# Reading a Nanobody Interface, One Swap at a Time

The target here is a phosphopantetheine-binding protein from Actinomycetes. The binder, a nanobody, covers a surface that is both greasy and acidic. M44, L47, I50 and L66 offer oily patches, while E20, E23, E48, E54, D55 and D63 surround them with negative charge. A good partner has to satisfy both.

Target sequence: MSDRITEESFVAAFSAALEEVTEEPLPPGFTLDSKFIDLDLDSMSRLEVITCLEDRLQQVIGDRMLGQSFTPRDLLDALNERSSGEKD

Starting nanobody: QVQLQESGGGLVQAGGSLRLSCAGSGRILRYLFLAWFRQAPGKEREFVSSIIRYFNITVYRDSVKGRFTIARDNAANAVYLQMNSLKPEDTAVYYCAAMRIRKNLVYWGQGTQVTVSS

Backbone model:
Amino acid sequence: MSDRITEESFVAAFSAALEEVTEEPLPPGFTLDSKFIDLDLDSMSRLEVITCLEDRLQQVIGDRMLGQSFTPRDLLDALNERSSGEKD
Amino acid sequence: QVQLQESGGGLVQAGGSLRLSCAGSGRILRYLFLAWFRQAPGKEREFVSSIIRYFNITVYRDSVKGRFTIARDNAANAVYLQMNSLKPEDTAVYYCAAMRIRKNLVYWGQGTQVTVSS
Repeated sequence: MSDRITEESFVAAFSAALEEVTEEPLPPGFTLDSKFIDLDLDSMSRLEVITCLEDRLQQVIGDRMLGQSFTPRDLLDALNERSSGEKD
Repeated sequence: QVQLQESGGGLVQAGGSLRLSCAGSGRILRYLFLAWFRQAPGKEREFVSSIIRYFNITVYRDSVKGRFTIARDNAANAVYLQMNSLKPEDTAVYYCAAMRIRKNLVYWGQGTQVTVSS
């Protein structure tokens, strides 16, 4: 049995992480397919959101996974692909 | 709220080494940006070094480059400052900081005294 992260739980965690860092809600119209660069945040603030997201999901988002992810969906898919196919 | 506590300060002769540690009472994993600052008597608090969670990005004040090394250990919930080749001008109270960049909030530790005798 795999522990898949649902879109709903991911969006909740991402929104909570964003609000924790910025005290602002998810922008209207921002979706899982929107690019991280399109958040009105500098690069360090975007990384700060990712650090909070990692903690809330209780997952490891490493440098490689983050560097290959341009949207929240890229992260979601990468996390779920790792869970289903990753072995020690 | 994170509570930071420094340790490892003391008196050392010039050329010597010290390792400072900063531990958090809360989870420092939520803070992308961890840093060391210092304040000498009669001077303003000044940046020494910083480290961020991703991509091994570290920054150093020019006067400490090559002598000081910052490291973050998320499993130990700690950040360290290895100080080598210490000079009398490094004498200061050293502070650990965790930062929320967007809100411009800084959580400071209590400070640890470093004294370098000639």

Residues are numbered straight along each chain, not by an antibody scheme. Three binder loops did the work. In the first, R27 and R30 paired with acidic residues and L32 sat on M44, L47 and E48. In the second, R53 paired with E54, while Y54 and F55 covered greasy ground. The third placed R100, I101, R102 and K103 along E20, V21, E23, M44 and E48.

The structures, and the direction of every binding change, came from computation and were never checked by experiment. Each mutant below was compared with the current lead, the best design up to that point.

## Y54D

Shown here is the binder carrying Y54D, which was predicted to underperform the current lead by a wide margin. The lead's Y54, in the second loop, lay against I50 and L66, and its side chain hydrogen-bonded to the backbone of I61. The model could not place D54 with confidence. A likely reason is that a small, charged side chain is a poor substitute for an aromatic ring on an oily patch. The lead stayed unchanged.

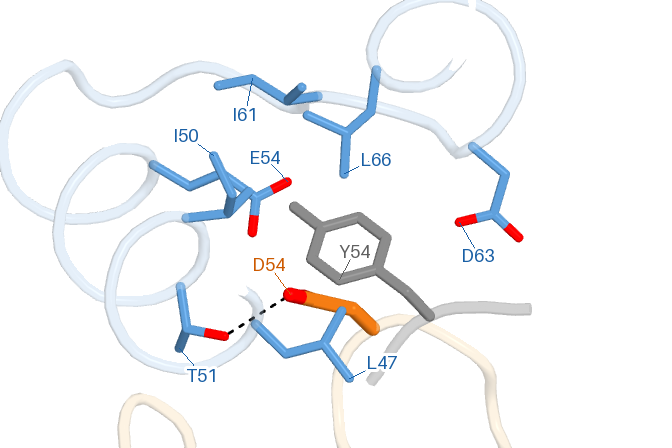
Close-up of Y54D, with the old side chain gray, the new one orange and target residues including I50, I61 and L66 blue. Each close-up shows one of several predicted models, with close polar atoms joined by dashes; the description keeps to bonds found in a majority of the models.

## L32S

So here's the deal with the L32S mutant: it was predicted to bind the target much worse. L32, in the first loop, had nestled against M44, L47 and E48. S32 had no reliable modelled position, so its contacts can't be read. Serine is smaller and more polar than leucine, which probably left the greasy part of this site poorly filled. The swap was dropped.

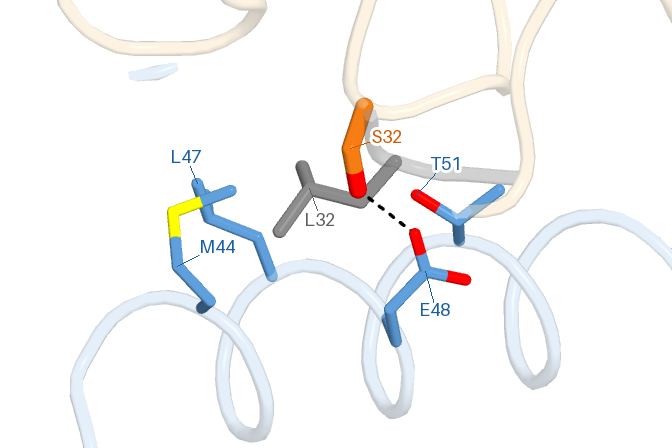
Close-up of L32S beside target residues M44, L47, E48 and T51.

## Y54K

Picture the target bound by the Y54K mutant, which was modelled as associating less readily than the current lead. The drop was plain, though not ranked as severe as that of Y54D. Again Y54's contacts with I50, L66 and the I61 backbone were at stake, and again the replacement's placement was uncertain. Lysine is long enough to reach but has no aromatic ring, which may be what this patch missed. Y54 was kept.

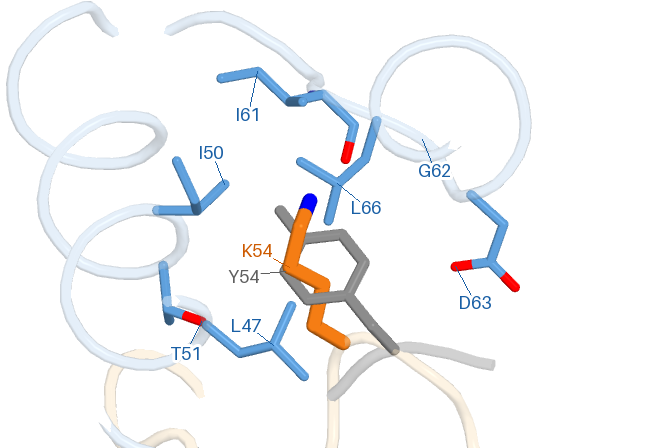
Close-up of Y54K, laid onto the earlier design's pose, near target residues I50, I61, D63 and L66.

## R102Y

The R102Y mutant showed greatly improved predicted binding to the target. In the third loop, R102 had touched only V21. Y102 lay against V21, T22, L41 and S45, and its backbone hydrogen-bonded to E48. Nearby, R100 also came to rest on V21, and F55 on L47. The tyrosine ring probably suited this mixed, partly greasy surface better than a charged arginine. This mutant became the current lead.

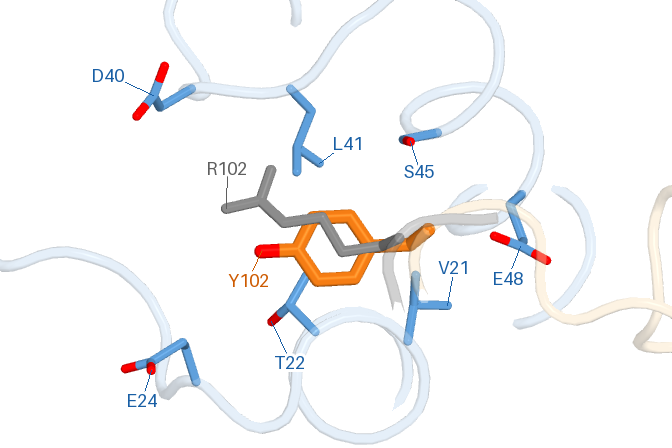
Close-up of R102Y with target residues V21, T22, L41, S45 and E48.

## R27N, Y54R, R100F and Y102F

R27N, Y54R, R100F and Y102F together seemed to diminish predicted affinity sharply. In the lead, R27 paired with D55, R100 paired with E20 and E48, Y54 covered I50, D63 and L66, and Y102 held its new contacts. None of the four replacements could be placed dependably. Two of the swaps removed positive charges that faced acids, a plausible cost, but the blame can't be divided among the four. The lead remained.

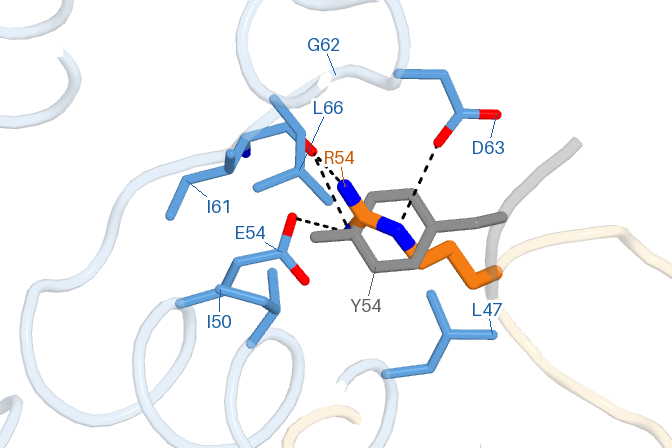
Close-up of Y54R, one of the swaps in this mutant, near target residues I50, I61, D63 and L66.

## L32M

With L32M, predicted binding weakened a great deal. L32 still rested on M44, L47 and E48 in the lead, whereas the pose of M32 was too uncertain to interpret. Methionine is greasy and similar in size to leucine, so polarity can't be the explanation here. The contacts leave this result unexplained. L32 stayed.

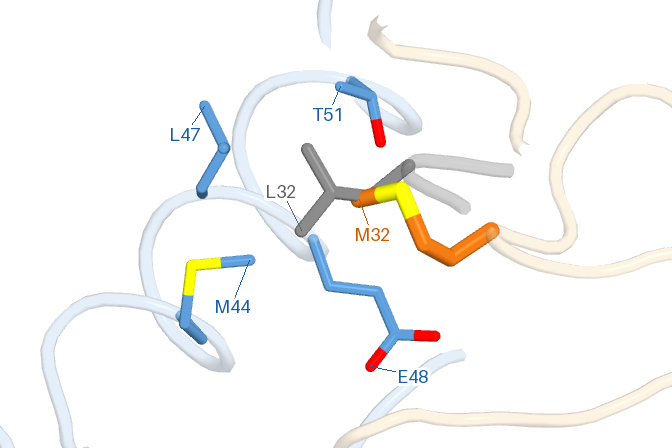
Close-up of L32M beside target residues M44, L47, E48 and T51.

## Y54H

Next came the binder carrying Y54H, which was predicted to fall far short of the current lead in binding the target. This time the new side chain was placed clearly. H54 touched L47 and formed hydrogen bonds with E54, D63 and the I61 backbone, but it gave up Y54's packing on I50, D63 and L66. L32 also lost M44, and F55's backbone lost its hydrogen bond to D63. Histidine's smaller, more polar ring probably covered the oily patch less well, and the added hydrogen bonds did not make up for it. The swap was not carried forward.

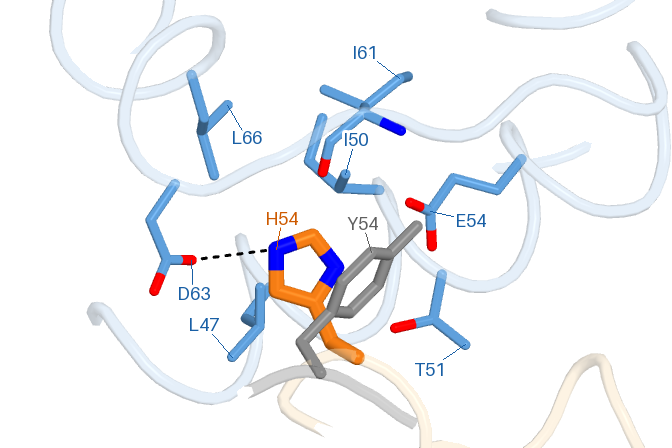
Close-up of Y54H, with the old binder laid onto the new pose, near target residues L47, I50, E54, D63 and L66.

## R27K, R30Y, Y31K and F55Y

Here's the story with the mutant combining R27K, R30Y, Y31K and F55Y: it was predicted to bind much worse. R30 had paired with E20 and D55, despite sitting close to the like-charged R56. R27 had paired with D55, F55 had covered L47 and D63, and Y31 had only grazed T51. The new side chains had no trustworthy placement. Losing R30's positive charge beside two acids may have hurt, but no single swap was tested alone. The lead held.

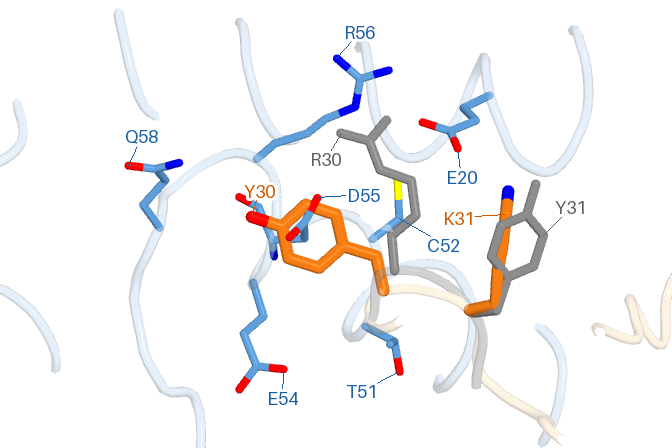
Close-up of R30Y and Y31K, laid onto the earlier design's pose, with target residues E20, T51, D55 and R56.

## L29N, R30K, L32S and Y102V

Now consider the target bound by the mutant with L29N, R30K, L32S and Y102V, which was expected to associate far less readily than the current lead. L29 had made only light contact with T51 and D55, so little was at stake there. L32 and Y102 had much more to lose, but the model gave no firm position for any replacement. L32S had already done badly alone in the starting design, so it may have contributed here. The others' shares are unknown, and all four were set aside.

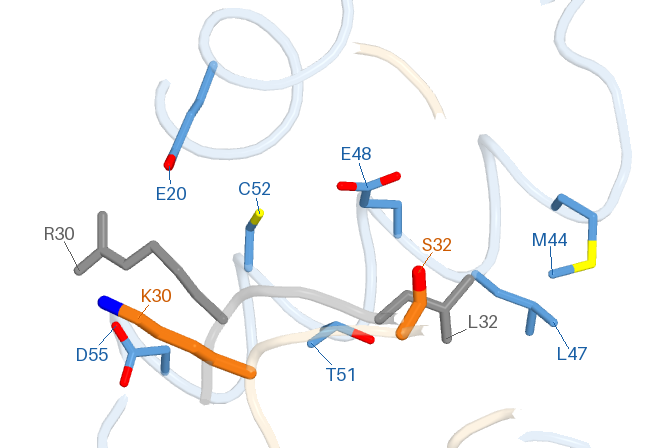
Close-up of R30K and L32S with target residues E20, M44, L47, E48 and D55.

## L32N

The L32N mutant showed strongly reduced predicted binding to the target. The swap put a polar amide where leucine had met M44, L47 and E48, and N32 could not be positioned with confidence. Asparagine probably disliked the greasy part of this site, much as serine may have. The lead kept L32.

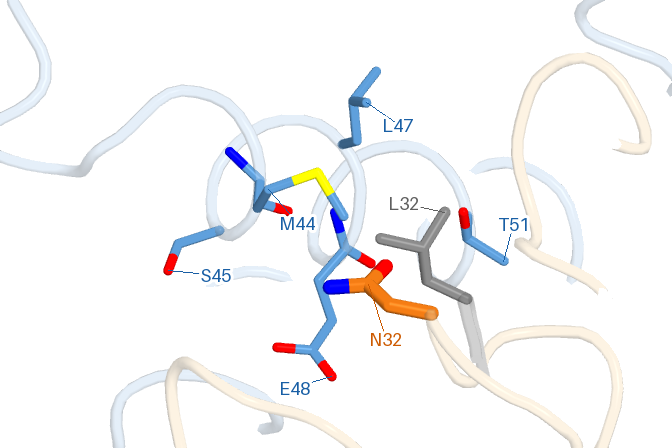
Close-up of L32N, laid onto the earlier design's pose, near target residues M44, L47 and E48.

## L29N

L29N alone seemed to enhance affinity, by prediction, and the gain was clear. L29 had barely brushed T51 and D55, while N29 settled against D55. R100 lost its pairing with E48 but kept the one with E20. Polar asparagine is probably a better neighbor for an acidic residue than leucine is. This mutant became the current lead.

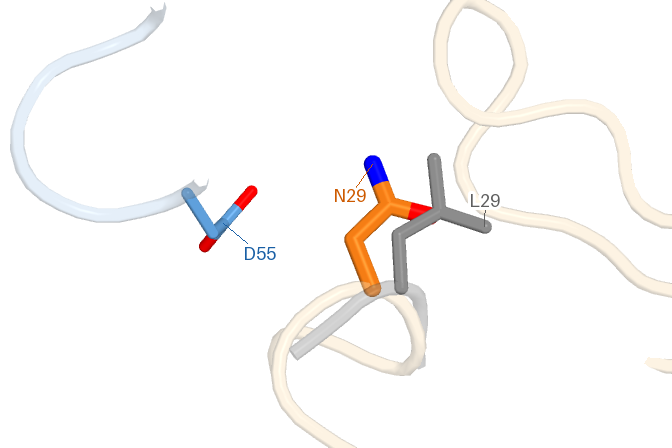
Close-up of L29N beside target residue D55.

## K103R

With K103R, predicted binding held about steady. In the third loop, K103 had packed against E23 and formed a salt bridge with it. R103 kept both contacts, touched V21 as well, and hydrogen-bonded through its side chain to the E20 backbone. The preserved positive charge probably explains the similar result, with the extra contacts adding little. The lead kept K103.

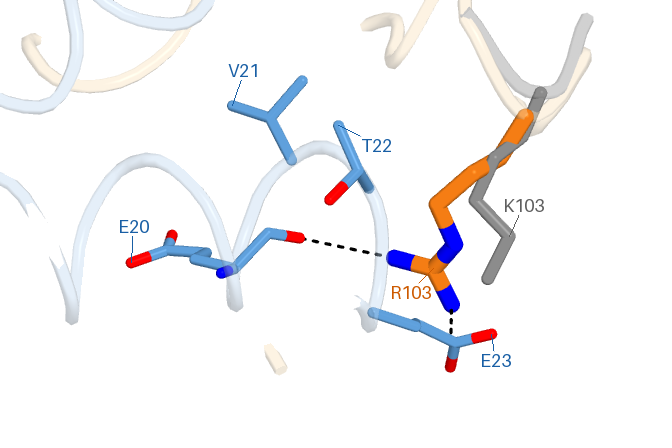
Close-up of K103R with target residues E20, V21 and E23.

## R27E, Y54N, R100W and Y102F

This binder carried R27E, Y54N, R100W and Y102F, and it was predicted to underperform the current lead by a wide margin. R27 and R100 had paired with D55 and E20, while Y54 and Y102 had supplied aromatic packing. None of the new side chains was placed reliably. R27E set a negative charge where a positive one had met D55, so repulsion is a fair suspicion, though not an isolated cause. The lead was unchanged.

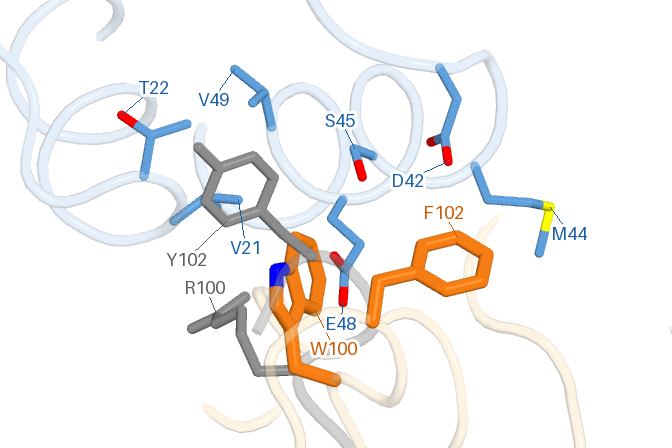
Close-up of Y102F and R100W, laid onto the earlier design's pose, near target residues V21, T22, S45 and E48.

## I101Y

As for the I101Y mutant, it was predicted to bind the target much worse. I101 had rested on E48 and hydrogen-bonded to it through its backbone. Y101 kept that hydrogen bond and packed on M44 instead. Y54 gained L47 and Y102 gained packing on E48, but N29 lost D55 and R30 lost C52. Tyrosine's extra bulk may have disturbed the fit, yet these modest changes don't really account for so large a drop. I101 was retained.

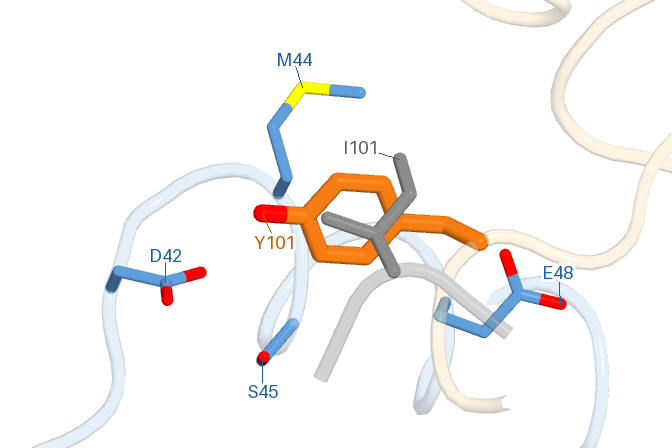
Close-up of I101Y with target residues M44, S45 and E48.

## Y102R

Imagine the target bound by the Y102R mutant, which was predicted to associate less readily than the current lead, a plain loss. The swap restored the starting residue at this position. R102 still packed on V21, T22 and S45 and kept its backbone hydrogen bond to E48, but contact with L41 was gone. N29 also came away from D55. Charged arginine was probably a poorer match than tyrosine for greasy L41. Y102 stayed in the lead.

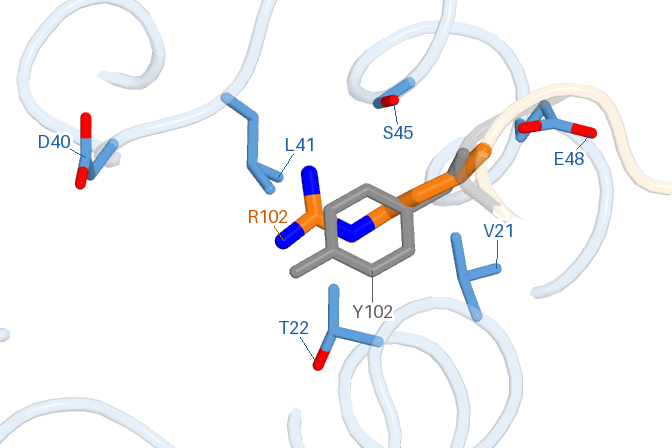
Close-up of Y102R with target residues V21, T22, L41, S45 and E48.

## R27F, Y31L, L32S and R100L

The mutant with R27F, Y31L, L32S and R100L showed far weaker predicted binding to the target. R27's pairing with D55, R100's with E20, and L32's place on M44, L47 and E48 were all altered at once, and no replacement had a dependable pose. Two positive charges facing acids were lost, which probably didn't help, but the swaps can't be separated. None was kept.

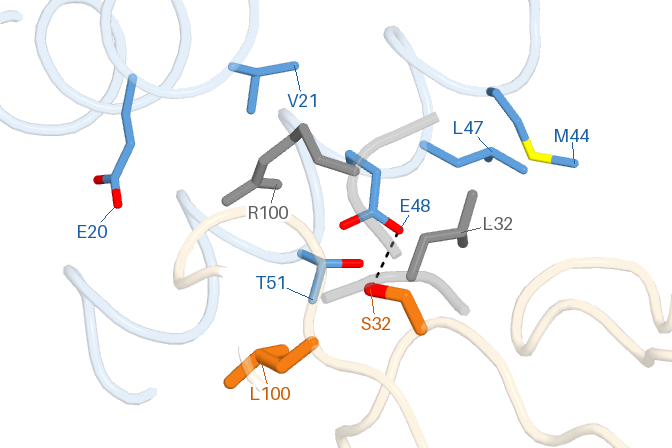
Close-up of L32S and R100L with target residues E20, V21, M44, L47 and E48.

## F33V, Y54W, R100K and K103R

F33V, Y54W, R100K and K103R together seemed to enhance predicted affinity, a clear step up. W54 spread over L47, I50, E54, I61, G62 and L66 and hydrogen-bonded to T51, whereas Y54 had packed on I50, D63 and L66. R103 kept its pairing with E23. K100 lost R100's salt bridge with E20, and V33 barely met M44. Tryptophan's larger aromatic surface may have helped, but the four swaps were never separated. This mutant became the current lead.

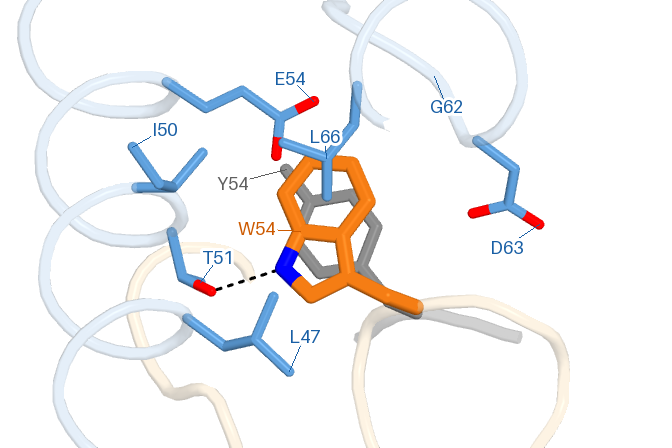
Close-up of Y54W with target residues L47, I50, T51, E54, G62 and L66.

## The final design

That last mutant was the best overall, and it was predicted to bind far better than the starting nanobody.

Final nanobody: QVQLQESGGGLVQAGGSLRLSCAGSGRINRYLVLAWFRQAPGKEREFVSSIIRWFNITVYRDSVKGRFTIARDNAANAVYLQMNSLKPEDTAVYYCAAMKIYRNLVYWGQGTQVTVSS

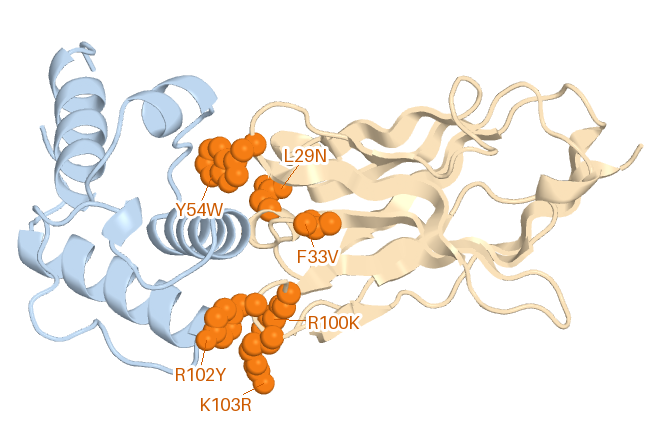
The whole final complex, with the target pale blue, the binder pale orange and the side chains that differ from the start shown as orange spheres.

## What this target wants from a binder

The predictions favor aromatic surface at position 54, over I50 and L66. Aspartate, lysine and histidine each did worse than tyrosine when tested alone. Tryptophan looks promising, but it arrived with three other swaps.

Position 32 favors leucine against M44, L47 and E48. Serine, asparagine and even methionine were all predicted to be much worse. Position 102 favors tyrosine over arginine, a preference seen in both directions, while phenylalanine and valine were tried only in groups. Position 101 favors isoleucine over tyrosine, for reasons the contacts leave open.

Around this core, positive charge suits the acidic rim. R27 and R30 face D55, R30 also faces E20, and R53 faces E54. Replacing R27 or R30 featured only in failing groups, so their individual worth is unproven, and R53 was never tested. At 103, lysine and arginine did about equally well opposite E23. At 100, lysine was tolerated within an improving group, so a strong pairing with E20 may not be essential. Asparagine at 29 helped when introduced, although its contact with D55 was absent from the final model.

What to avoid, on these predictions, is a small or polar side chain at 32, the loss of the aromatic ring at 54, and a return to arginine at 102. Negative charge facing the acidic rim also looks unwise, though that rests mainly on general chemistry.